Engineer: The target is a DUF559 domain-containing protein from Sphingomonadaceae.

Target sequence: MRREPTEAEKRLWRYLSGAKLSGLKFRRQATIGVRIVDFFCPSKGLIVEIDGMTHDRESDVAMDGRMMAQYGYATIRVTNDDVIRNMDGVLRQIEIMAHGLQDRWPHPSPSPEGEGL

Starting minibinder: MKLSELVDIAKSVKEKISSASAEEAKKLYQLSYDAQKKFKDNIDKYDMDSPKNQQLEIALYDLAPLIGQAYREVLERAKAAQ

Co-folded model of the target and the binder:
């Protein structure tokens, strides 16, 4: 089912695995509908894609819009070159986006003991 | 408990909560909250390299905000009826 990861994917996974980035749990090569994405954080609904393969930027924007509209998933796209040459920048970008997203655990829902907003 | 069972609990809550009284909705919401807490507290005991378990995890996290939204709507209806 899953394809062999690229070098950039392997390098980024070293930092995402084991909840090492801000306690966020990522899954690699996650299936969402008919699509396989490079990395996914379920608790935030956050997709991370490494752009290093053939792609159409307009198609990417449309796909990212569909993921938000259908699932509420945000997408970060990082370049292969940035993963190889500027990992700190990639990680900071992912972290900033994730922290700006609402946690899907029962927050912001009311707690069972009352309204938790 | 199996991850599929935790997801089944959340699905059942999602199905029932919108038509429940505020009192029953609170109990249903507690049930789904407990299921998610059990998953989170025991995540390391599941084989999360399994594609099936990854899909169940995604389902559980997708259901959480939907259940919360439905619960909030029940509370607003009950408040409006006072």
């Amino acid at each position: 089912m899953r394809r062999e990861p690229t070098e950039a994917e392997k390098r980024l996974w070293r930092y995402l695995s084991g909840a090492k980035l801000s306690g966020l749990k990522f899954r690699r090569q996650a299936t969402i509908g008919v699509r396989i994405v490079d990395f996914f954080c379920p608790s935030k609904g956050l997709i991370v894609e490494i752009d290093g393969m053939t792609h159409d930027r307009e198609s990417d924007v449309a796909m990212d819009g569909r993921m938000m509209a259908q699932y509420g998933y945000a997408t970060i796209r990082v370049t292969n070159d940035d993963v190889i040459r500027n990992m700190d920048g990639v990680l900071r970008q992912i972290e900033i986006m994730a922290h700006g997203l609402q946690d899907r655990w029962p927050h912001p829902s009311p707690s069972p003991e009352g309204e938790g907003l | 408990m199996k991850l599929s069972e935790l997801v089944d609990i959340a699905k059942s809550v999602k199905e029932k909560i919108s038509s429940a009284s505020a009192e029953e909705a609170k109990k249903l919401y507690q049930l789904s909250y407990d299921a998610q807490k059990k998953f989170k507290d025991n995540i390391d005991k599941y084989d999360m390299d399994s594609p099936k378990n990854q899909q169940l995890e995604i389902a559980l996290y997708d259901l959480a905000p939907l259940i919360g939204q439905a619960y909030r709507e029940v509370l607003e209806r009950a408040k409006a009826a006072q």

All structures and binding outcomes here are computed predictions, not measurements.

What do the binder mutations Glu57→Lys, Tyr71→Phe and Arg72→Lys do?

Analyst: They are predicted to diminish binding sharply, leaving no reliable pose. All lie in helix 3, where Glu57 forms a salt bridge with target Arg27, Tyr71 rests on target Pro110 and Arg72 grazes target Leu117. Putting a positive charge opposite Arg27 is a plausible cause, though the mutations cannot be separated.

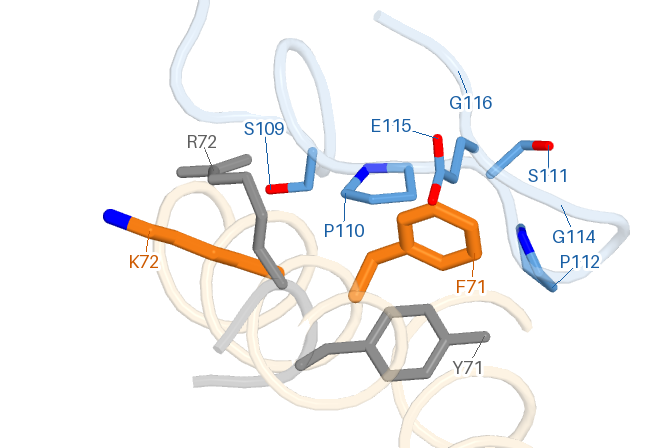
Tyr71→Phe and Arg72→Lys are overlaid on the parent pose near target Pro110 and Pro112, with old side chains gray, new ones orange and target residues blue. Each close-up shows one of several predicted models, with close polar atoms joined by dashes; only those that persist from model to model count as bonds in the text.

Engineer: What about Gln30→Phe, Tyr61→Phe and Ala64→Val?

Analyst: Computed binding goes down steeply, and the binder's placement becomes uncertain. In the parent sequence, Tyr61 packs against target Pro42, Ser43 and Arg104, Ala64 brushes target Arg104 and Pro106, and Gln30 has no lasting contact. The lost hydroxyl or the added bulk could be responsible.

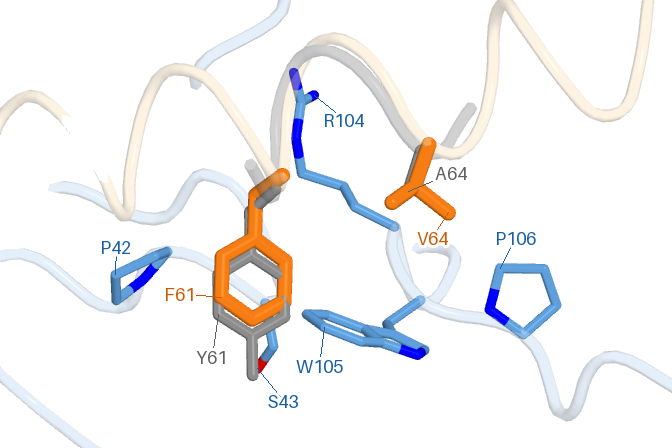
Tyr61→Phe and Ala64→Val are shown with target Pro42, Ser43 and Arg104 to Pro106.

Engineer: And Pro65→Glu alone?

Analyst: It makes a much poorer predicted binder, with no dependable pose. Pro65, in helix 3, only skims target Arg104. Glutamate might seem a natural partner for arginine, so the contacts don't explain this. Proline may help shape the helix here.

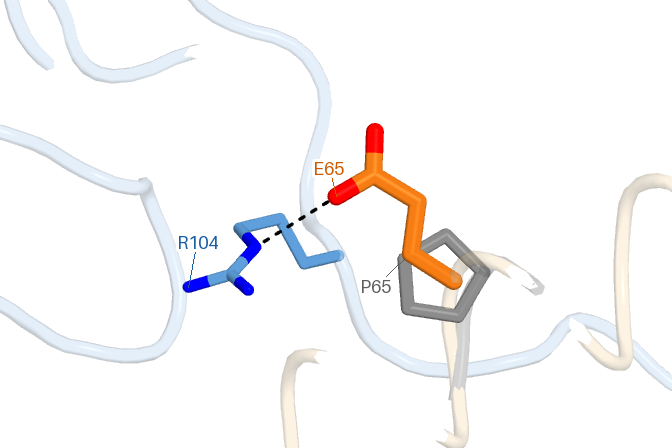
Pro65→Glu is shown beside target Arg104.

Engineer: How do Glu57→Ala, Ala64→Val and Gln69→Met fare?

Analyst: Predicted binding falls a long way, and no clear complex emerges. Alanine cannot keep Glu57's salt bridge to target Arg27 and offers less surface to target Pro42. Gln69 has no steady partner to lose, but valine at 64, beside target Arg104 and Pro106, is a suspect again.

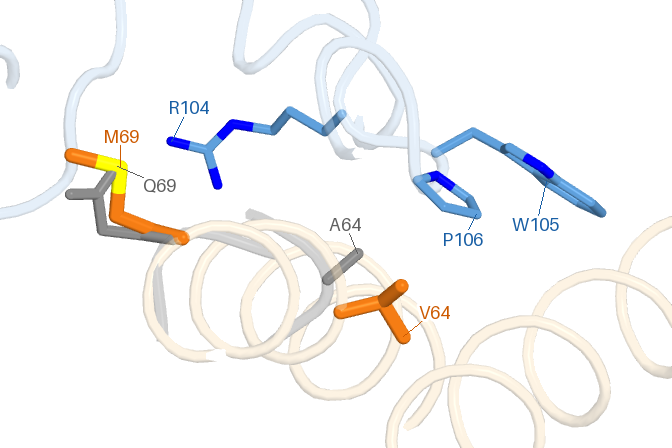
Gln69→Met and Ala64→Val are overlaid on the parent pose near target Arg104, Trp105 and Pro106.

Engineer: What does Gln54→Ile do?

Analyst: It is predicted to boost binding. This helix 3 position gives up a hydrogen bond to target Arg2 and packs against target Arg27 instead. Arginine has a hydrocarbon stem, and covering it may be worth more than a polar bond that competes with water. Ile54 joins the parent sequence.

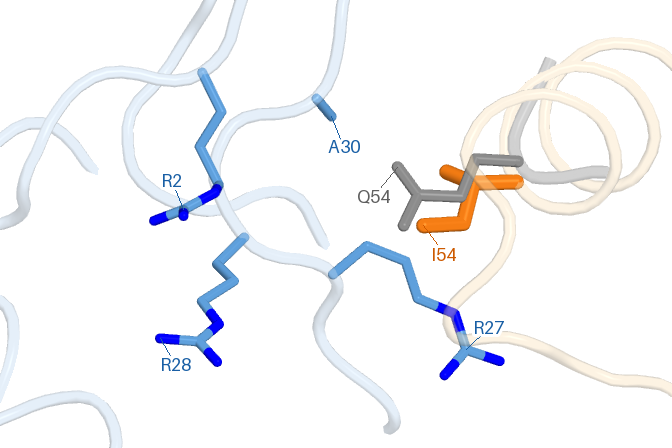
Gln54→Ile is shown with target Arg2, Arg27, Arg28 and Ala30.

Engineer: Next, Gln55→Phe, Ile58→Val and Tyr61→Ile?

Analyst: That variant is a far poorer predicted binder, without a trustworthy pose. Phenylalanine cannot make Gln55's hydrogen bond to the backbone of target Thr31. Valine shortens the side chain lying on target Phe40 and Pro42, and isoleucine replaces the ring against target Pro42, Ser43 and Arg104. Any of these could undermine helix 3's fit.

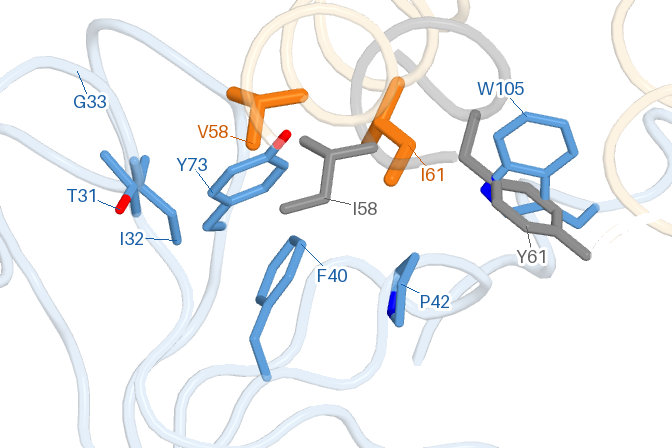
Tyr61→Ile and Ile58→Val are shown with target Thr31, Phe40, Pro42 and Tyr73.

Engineer: What happens with Tyr33→Asn, Tyr61→His and Asp62→Glu?

Analyst: Computed binding drops heavily, and the docking is unresolved. Tyr33, in helix 2, covers target Pro106, His107 and Pro108, a surface that small, polar asparagine would probably match poorly. Histidine shrinks the ring at 61. Glutamate keeps Asp62's charge, but its length may upset the hydrogen bond to target Tyr73 and the salt bridge to target Arg104.

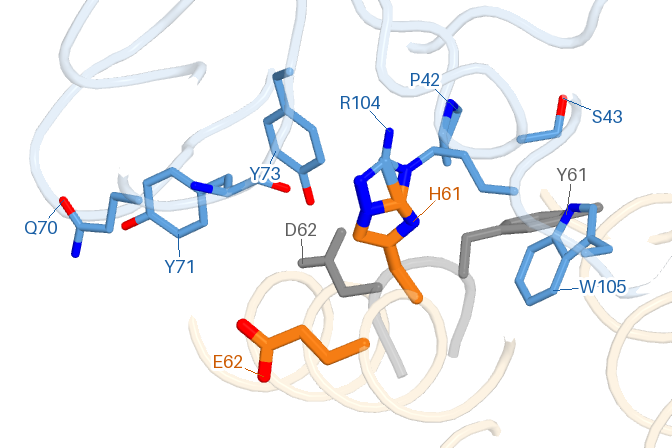
Tyr61→His and Asp62→Glu are shown with target Pro42, Ser43, Tyr73 and Arg104.

Engineer: And Gln30→Leu, Ile54→Leu and Tyr61→His?

Analyst: These are predicted to diminish binding greatly, with no settled pose. Gln30 has no regular partner, and leucine reshapes the side chain touching target Arg27. Every variant replacing Tyr61 has fared badly, which suggests its fit against target Pro42, Ser43 and Arg104 matters, although it has never changed alone.

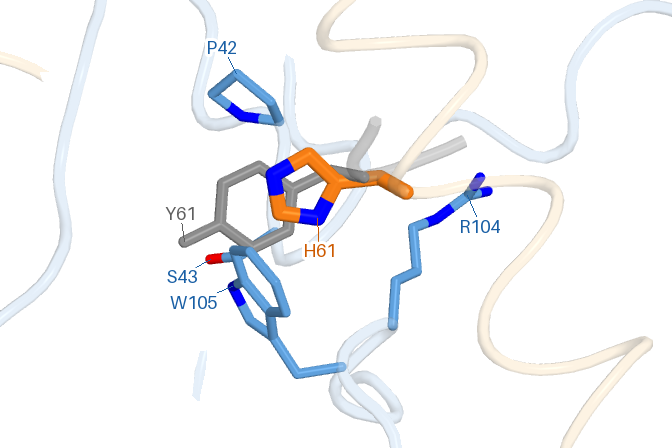
Tyr61→His is shown with target Pro42, Ser43, Arg104 and Trp105.

Engineer: What about Gln55→Leu, Glu57→Asp and Pro65→Val?

Analyst: Computed binding goes far down, and the model cannot place the binder reliably. Leucine has no polar group for the backbone of target Thr31. Aspartate keeps the negative charge but may not reach target Arg27. Valine removes the proline ring that, in this parent sequence, rests on target Arg104.

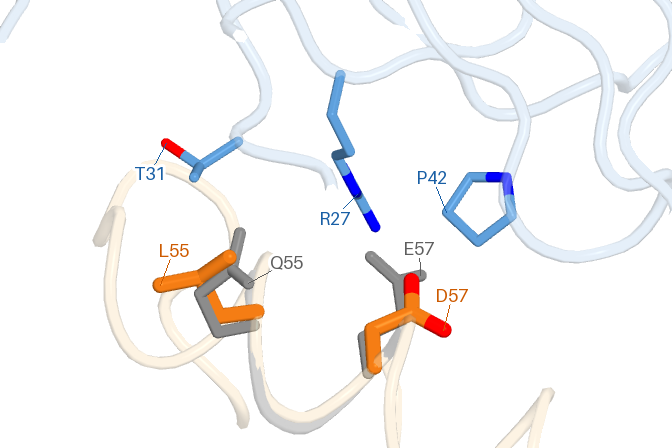
Glu57→Asp and Gln55→Leu are overlaid on the parent pose near target Arg27, Thr31 and Pro42.

Engineer: What does Lys26→Ala do?

Analyst: Predicted binding is essentially unchanged. Neither side chain at this helix 2 position makes steady contact with the target, so there seems little to gain or lose. The parent sequence keeps lysine.

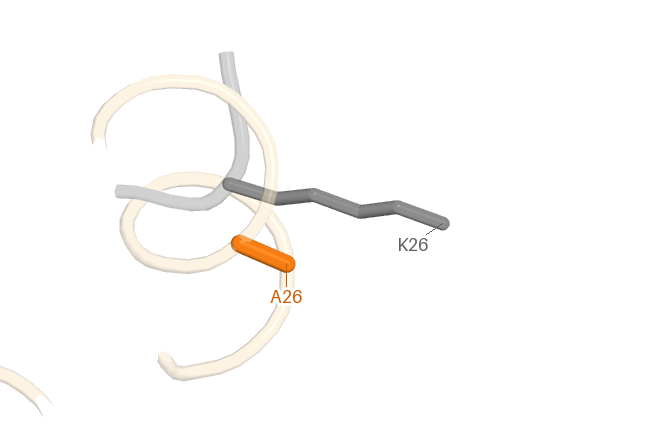
Lys26→Ala is shown with no target residue close enough to draw.

Engineer: And Ser32→Gly?

Analyst: Computed binding stays about level. This helix 2 position has no consistent target contact before or after. Glycine often destabilizes helices, but it appears tolerated here. The mutation is not carried forward.

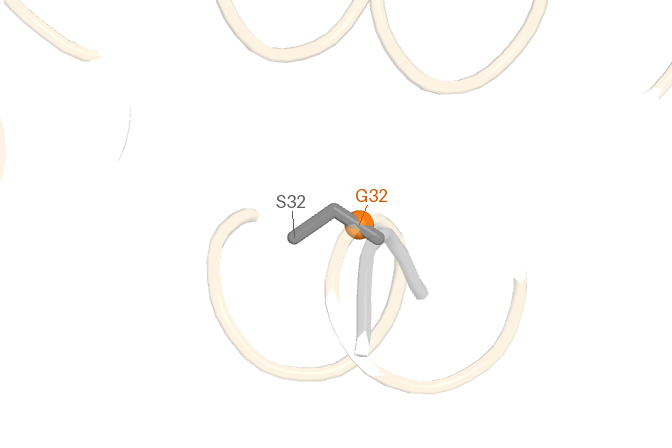
Ser32→Gly is shown with no target residue near enough to appear.

Engineer: How about Tyr29→Phe, Ile58→Thr and Ala64→Gly?

Analyst: The result is a much poorer predicted binder whose position is uncertain. Tyr29, in helix 2, packs on target His107 and Pro110 and hydrogen-bonds to the His107 backbone, which phenylalanine's side chain cannot do. Threonine brings polarity to Ile58's greasy contact with target Phe40 and Pro42, and glycine removes the methyl touching target Pro106. Their individual effects are unknown.

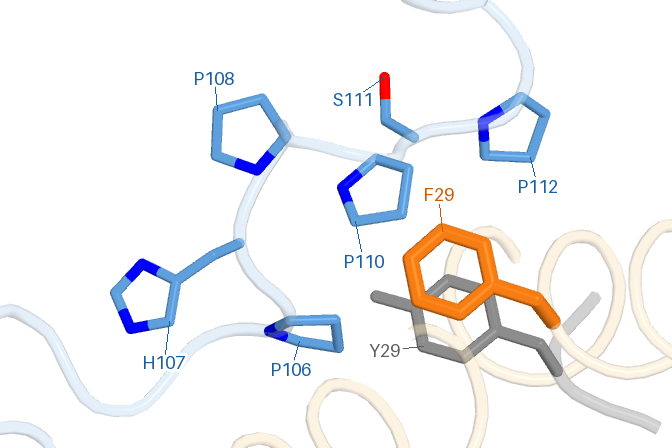
Tyr29→Phe is shown with target Pro106, His107, Pro108 and Pro110.

Engineer: What of Tyr33→Met, Glu57→Asp and Ile58→Tyr?

Analyst: Together they are predicted to diminish binding severely, and no convincing pose remains. Methionine lacks the flat ring that lies on target Pro106 to Pro108. Aspartate again shortens the reach toward target Arg27, while tyrosine may be too large for Ile58's place against target Phe40 and Pro42.

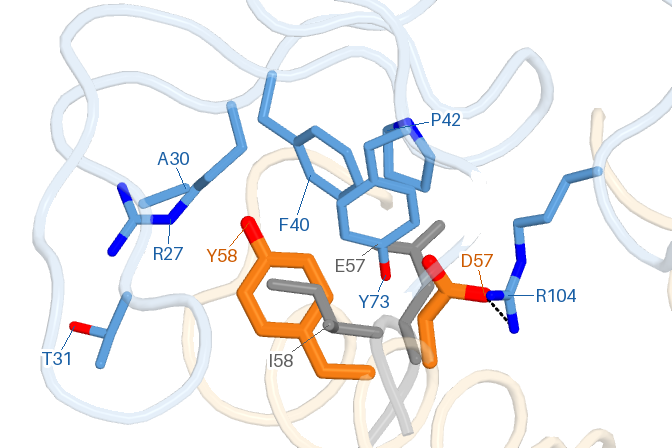
Ile58→Tyr and Glu57→Asp are shown with target Arg27, Phe40, Pro42 and Tyr73.

Engineer: And Tyr29→Leu, Met48→Arg and Leu75→Met?

Analyst: Computed binding plunges, with no firm placement on the target. Leucine loses both the ring and the hydroxyl that Tyr29 presents around target His107. Met48, in a binder loop, packs on target Arg27, where another arginine could be repelled. Leu75, in helix 3, touches target Pro112, so that contact may suffer too.

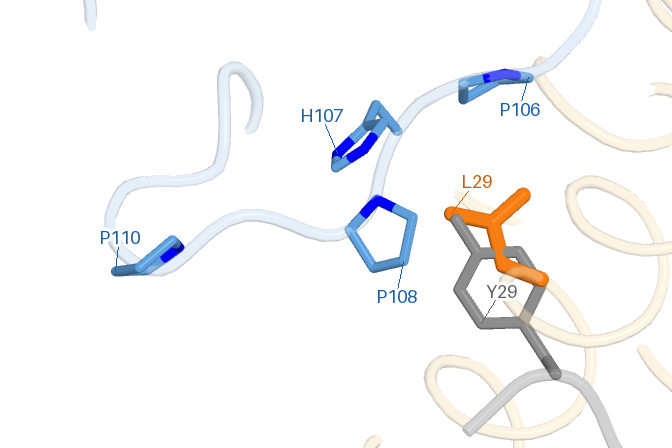
Tyr29→Leu is shown with target Pro106, His107, Pro108 and Pro110.

Engineer: What does Met48→Tyr do by itself?

Analyst: It makes a far poorer predicted binder. Tyrosine still packs on target Arg27, but the pose shifts. Binder Asp44 gains a salt bridge to target Lys25, and Tyr61 reaches target Trp105. Meanwhile Tyr33 leaves target His107, and Asp62 stops packing on target Tyr73. The stiff ring may force a worse overall fit, though these exchanges don't clearly explain so large a loss.

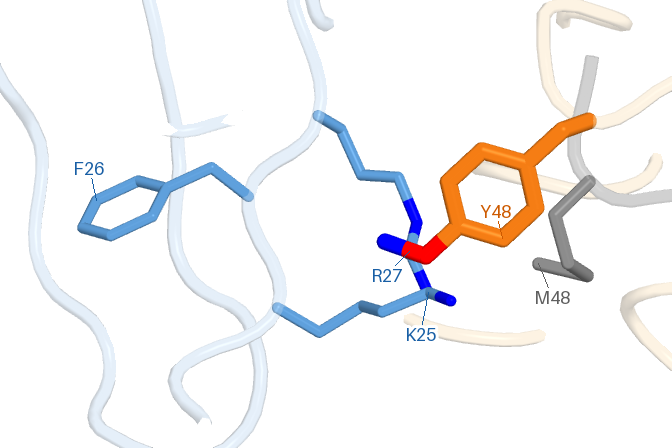
Met48→Tyr is shown with target Lys25, Phe26 and Arg27.

Engineer: What about Ser32→Gly, Tyr46→Pro and Ala64→Gly?

Analyst: Computed binding goes up sharply, and all three enter the parent sequence. Gly32 now grazes target Trp105, and Gly64 trades alanine's packing on target Pro106 for light contact with Arg104 and Trp105. Position 46, in the loop, stays clear of the target.

The pose shifts, bringing binder Ala10 and Tyr29 against target Trp105, with Tyr29 hydrogen-bonding to the target's Pro106 backbone. Binder Ile43, Met48 and Asp62 lose their packing on target Lys25, Arg27 and Tyr73, respectively.

The glycines may make room for tryptophan between the helices, and proline may stiffen the loop. Still, Ser32→Gly was neutral alone and Ala64→Gly appeared in a losing round, so the credit belongs to the combination.

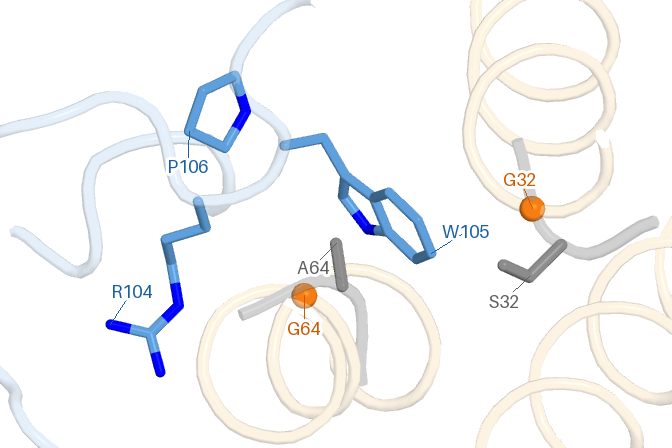
Ala64→Gly and Ser32→Gly are shown with target Arg104, Trp105 and Pro106.

Engineer: How do Gln36→Thr, Leu60→Phe and Pro65→Tyr fare?

Analyst: They are predicted to diminish binding substantially. Positions 36 and 60, in helices 2 and 3, still pack on target Trp105, but position 60 loses its backbone hydrogen bond to it. Tyr65 keeps the contact with target Arg104, adds a backbone hydrogen bond there and reaches target Tyr71 and Gly72. Binder Asp49 also pairs with target Arg27, and Ile58 regains target Pro42. These additions evidently don't compensate, perhaps because the tryptophan sits less well or the proline is gone.

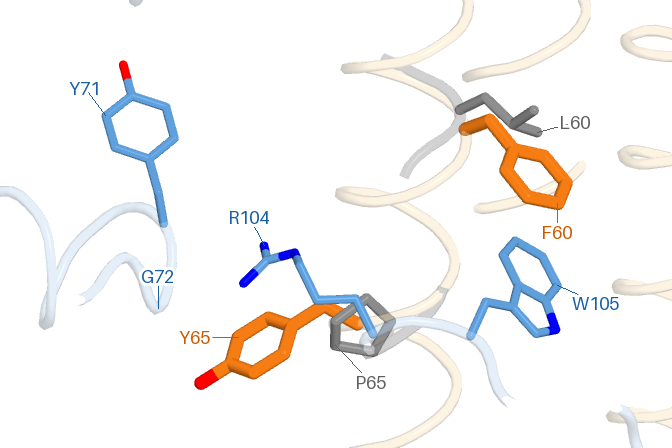
Pro65→Tyr and Leu60→Phe are shown with target Tyr71, Gly72, Arg104 and Trp105.

Engineer: And Gln30→Asn, Ile58→Val and Asp62→Gln?

Analyst: Computed binding goes down a great deal, leaving no credible pose. Gln30 only brushes target Pro108, so the others seem likelier causes. Valine offers less to target Phe40, and neutral glutamine cannot keep Asp62's salt bridge to target Arg104, even if it could still hydrogen-bond to target Tyr73.

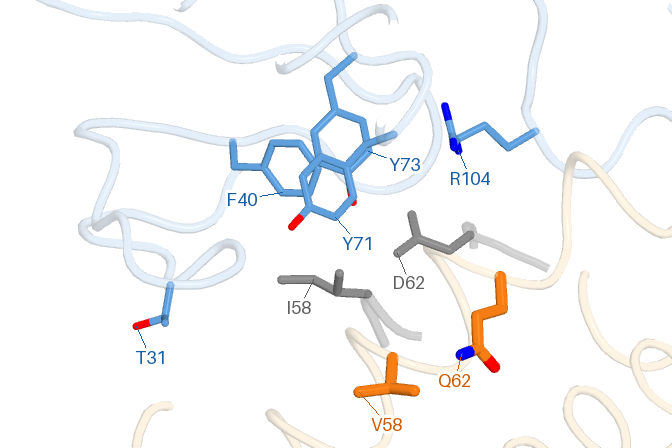
Ile58→Val and Asp62→Gln are overlaid on the parent pose near target Phe40, Tyr73 and Arg104.

Engineer: Which design is best overall?

Analyst: The one carrying Ser32→Gly, Tyr46→Pro, Gln54→Ile and Ala64→Gly. It is a far better predicted binder than the start, with a confidently modelled interface.

Final sequence: MKLSELVDIAKSVKEKISSASAEEAKKLYQLGYDAQKKFKDNIDKPDMDSPKNIQLEIALYDLGPLIGQAYREVLERAKAAQ

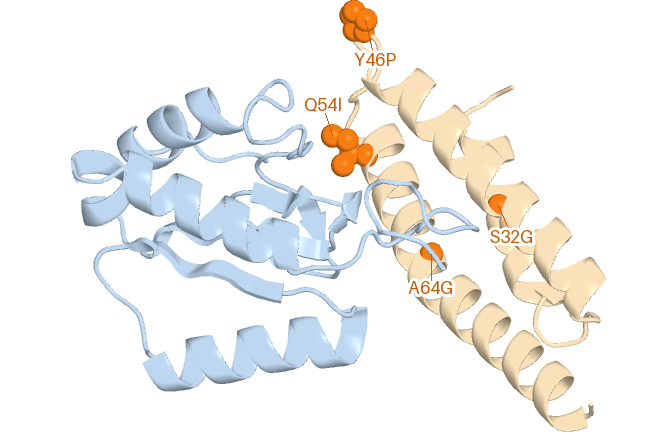
The final complex shows the target in pale blue, the binder in pale orange and side chains that differ from the start as orange spheres.

Engineer: So what does this target want from a binder?

Analyst: The predictions favor enclosing target Trp105 with binder Ala10, Tyr29, Tyr33, Gln36, Leu60, Tyr61 and Ile67, with glycines at 32 and 64 apparently leaving room. The tyrosines at 29 and 33 also cover the proline-rich loop that follows it.

Along helix 3, they favor nonpolar Ile54 and acidic Glu57 at target Arg27, Gln55 bonding to the target's Thr31 backbone, and Ile58 on target Phe40. Tyr61 spans target Pro42, Ser43 and Arg104, while the short acid Asp62 engages target Tyr73 and Arg104, with Pro65 nearby.

They disfavor replacing Pro65 and, in the earlier pose, putting tyrosine at 48. Reversing or removing the acidic charges, replacing the interface tyrosines, resizing Ile58 and enlarging position 64 also look risky, though that evidence comes from combined mutations.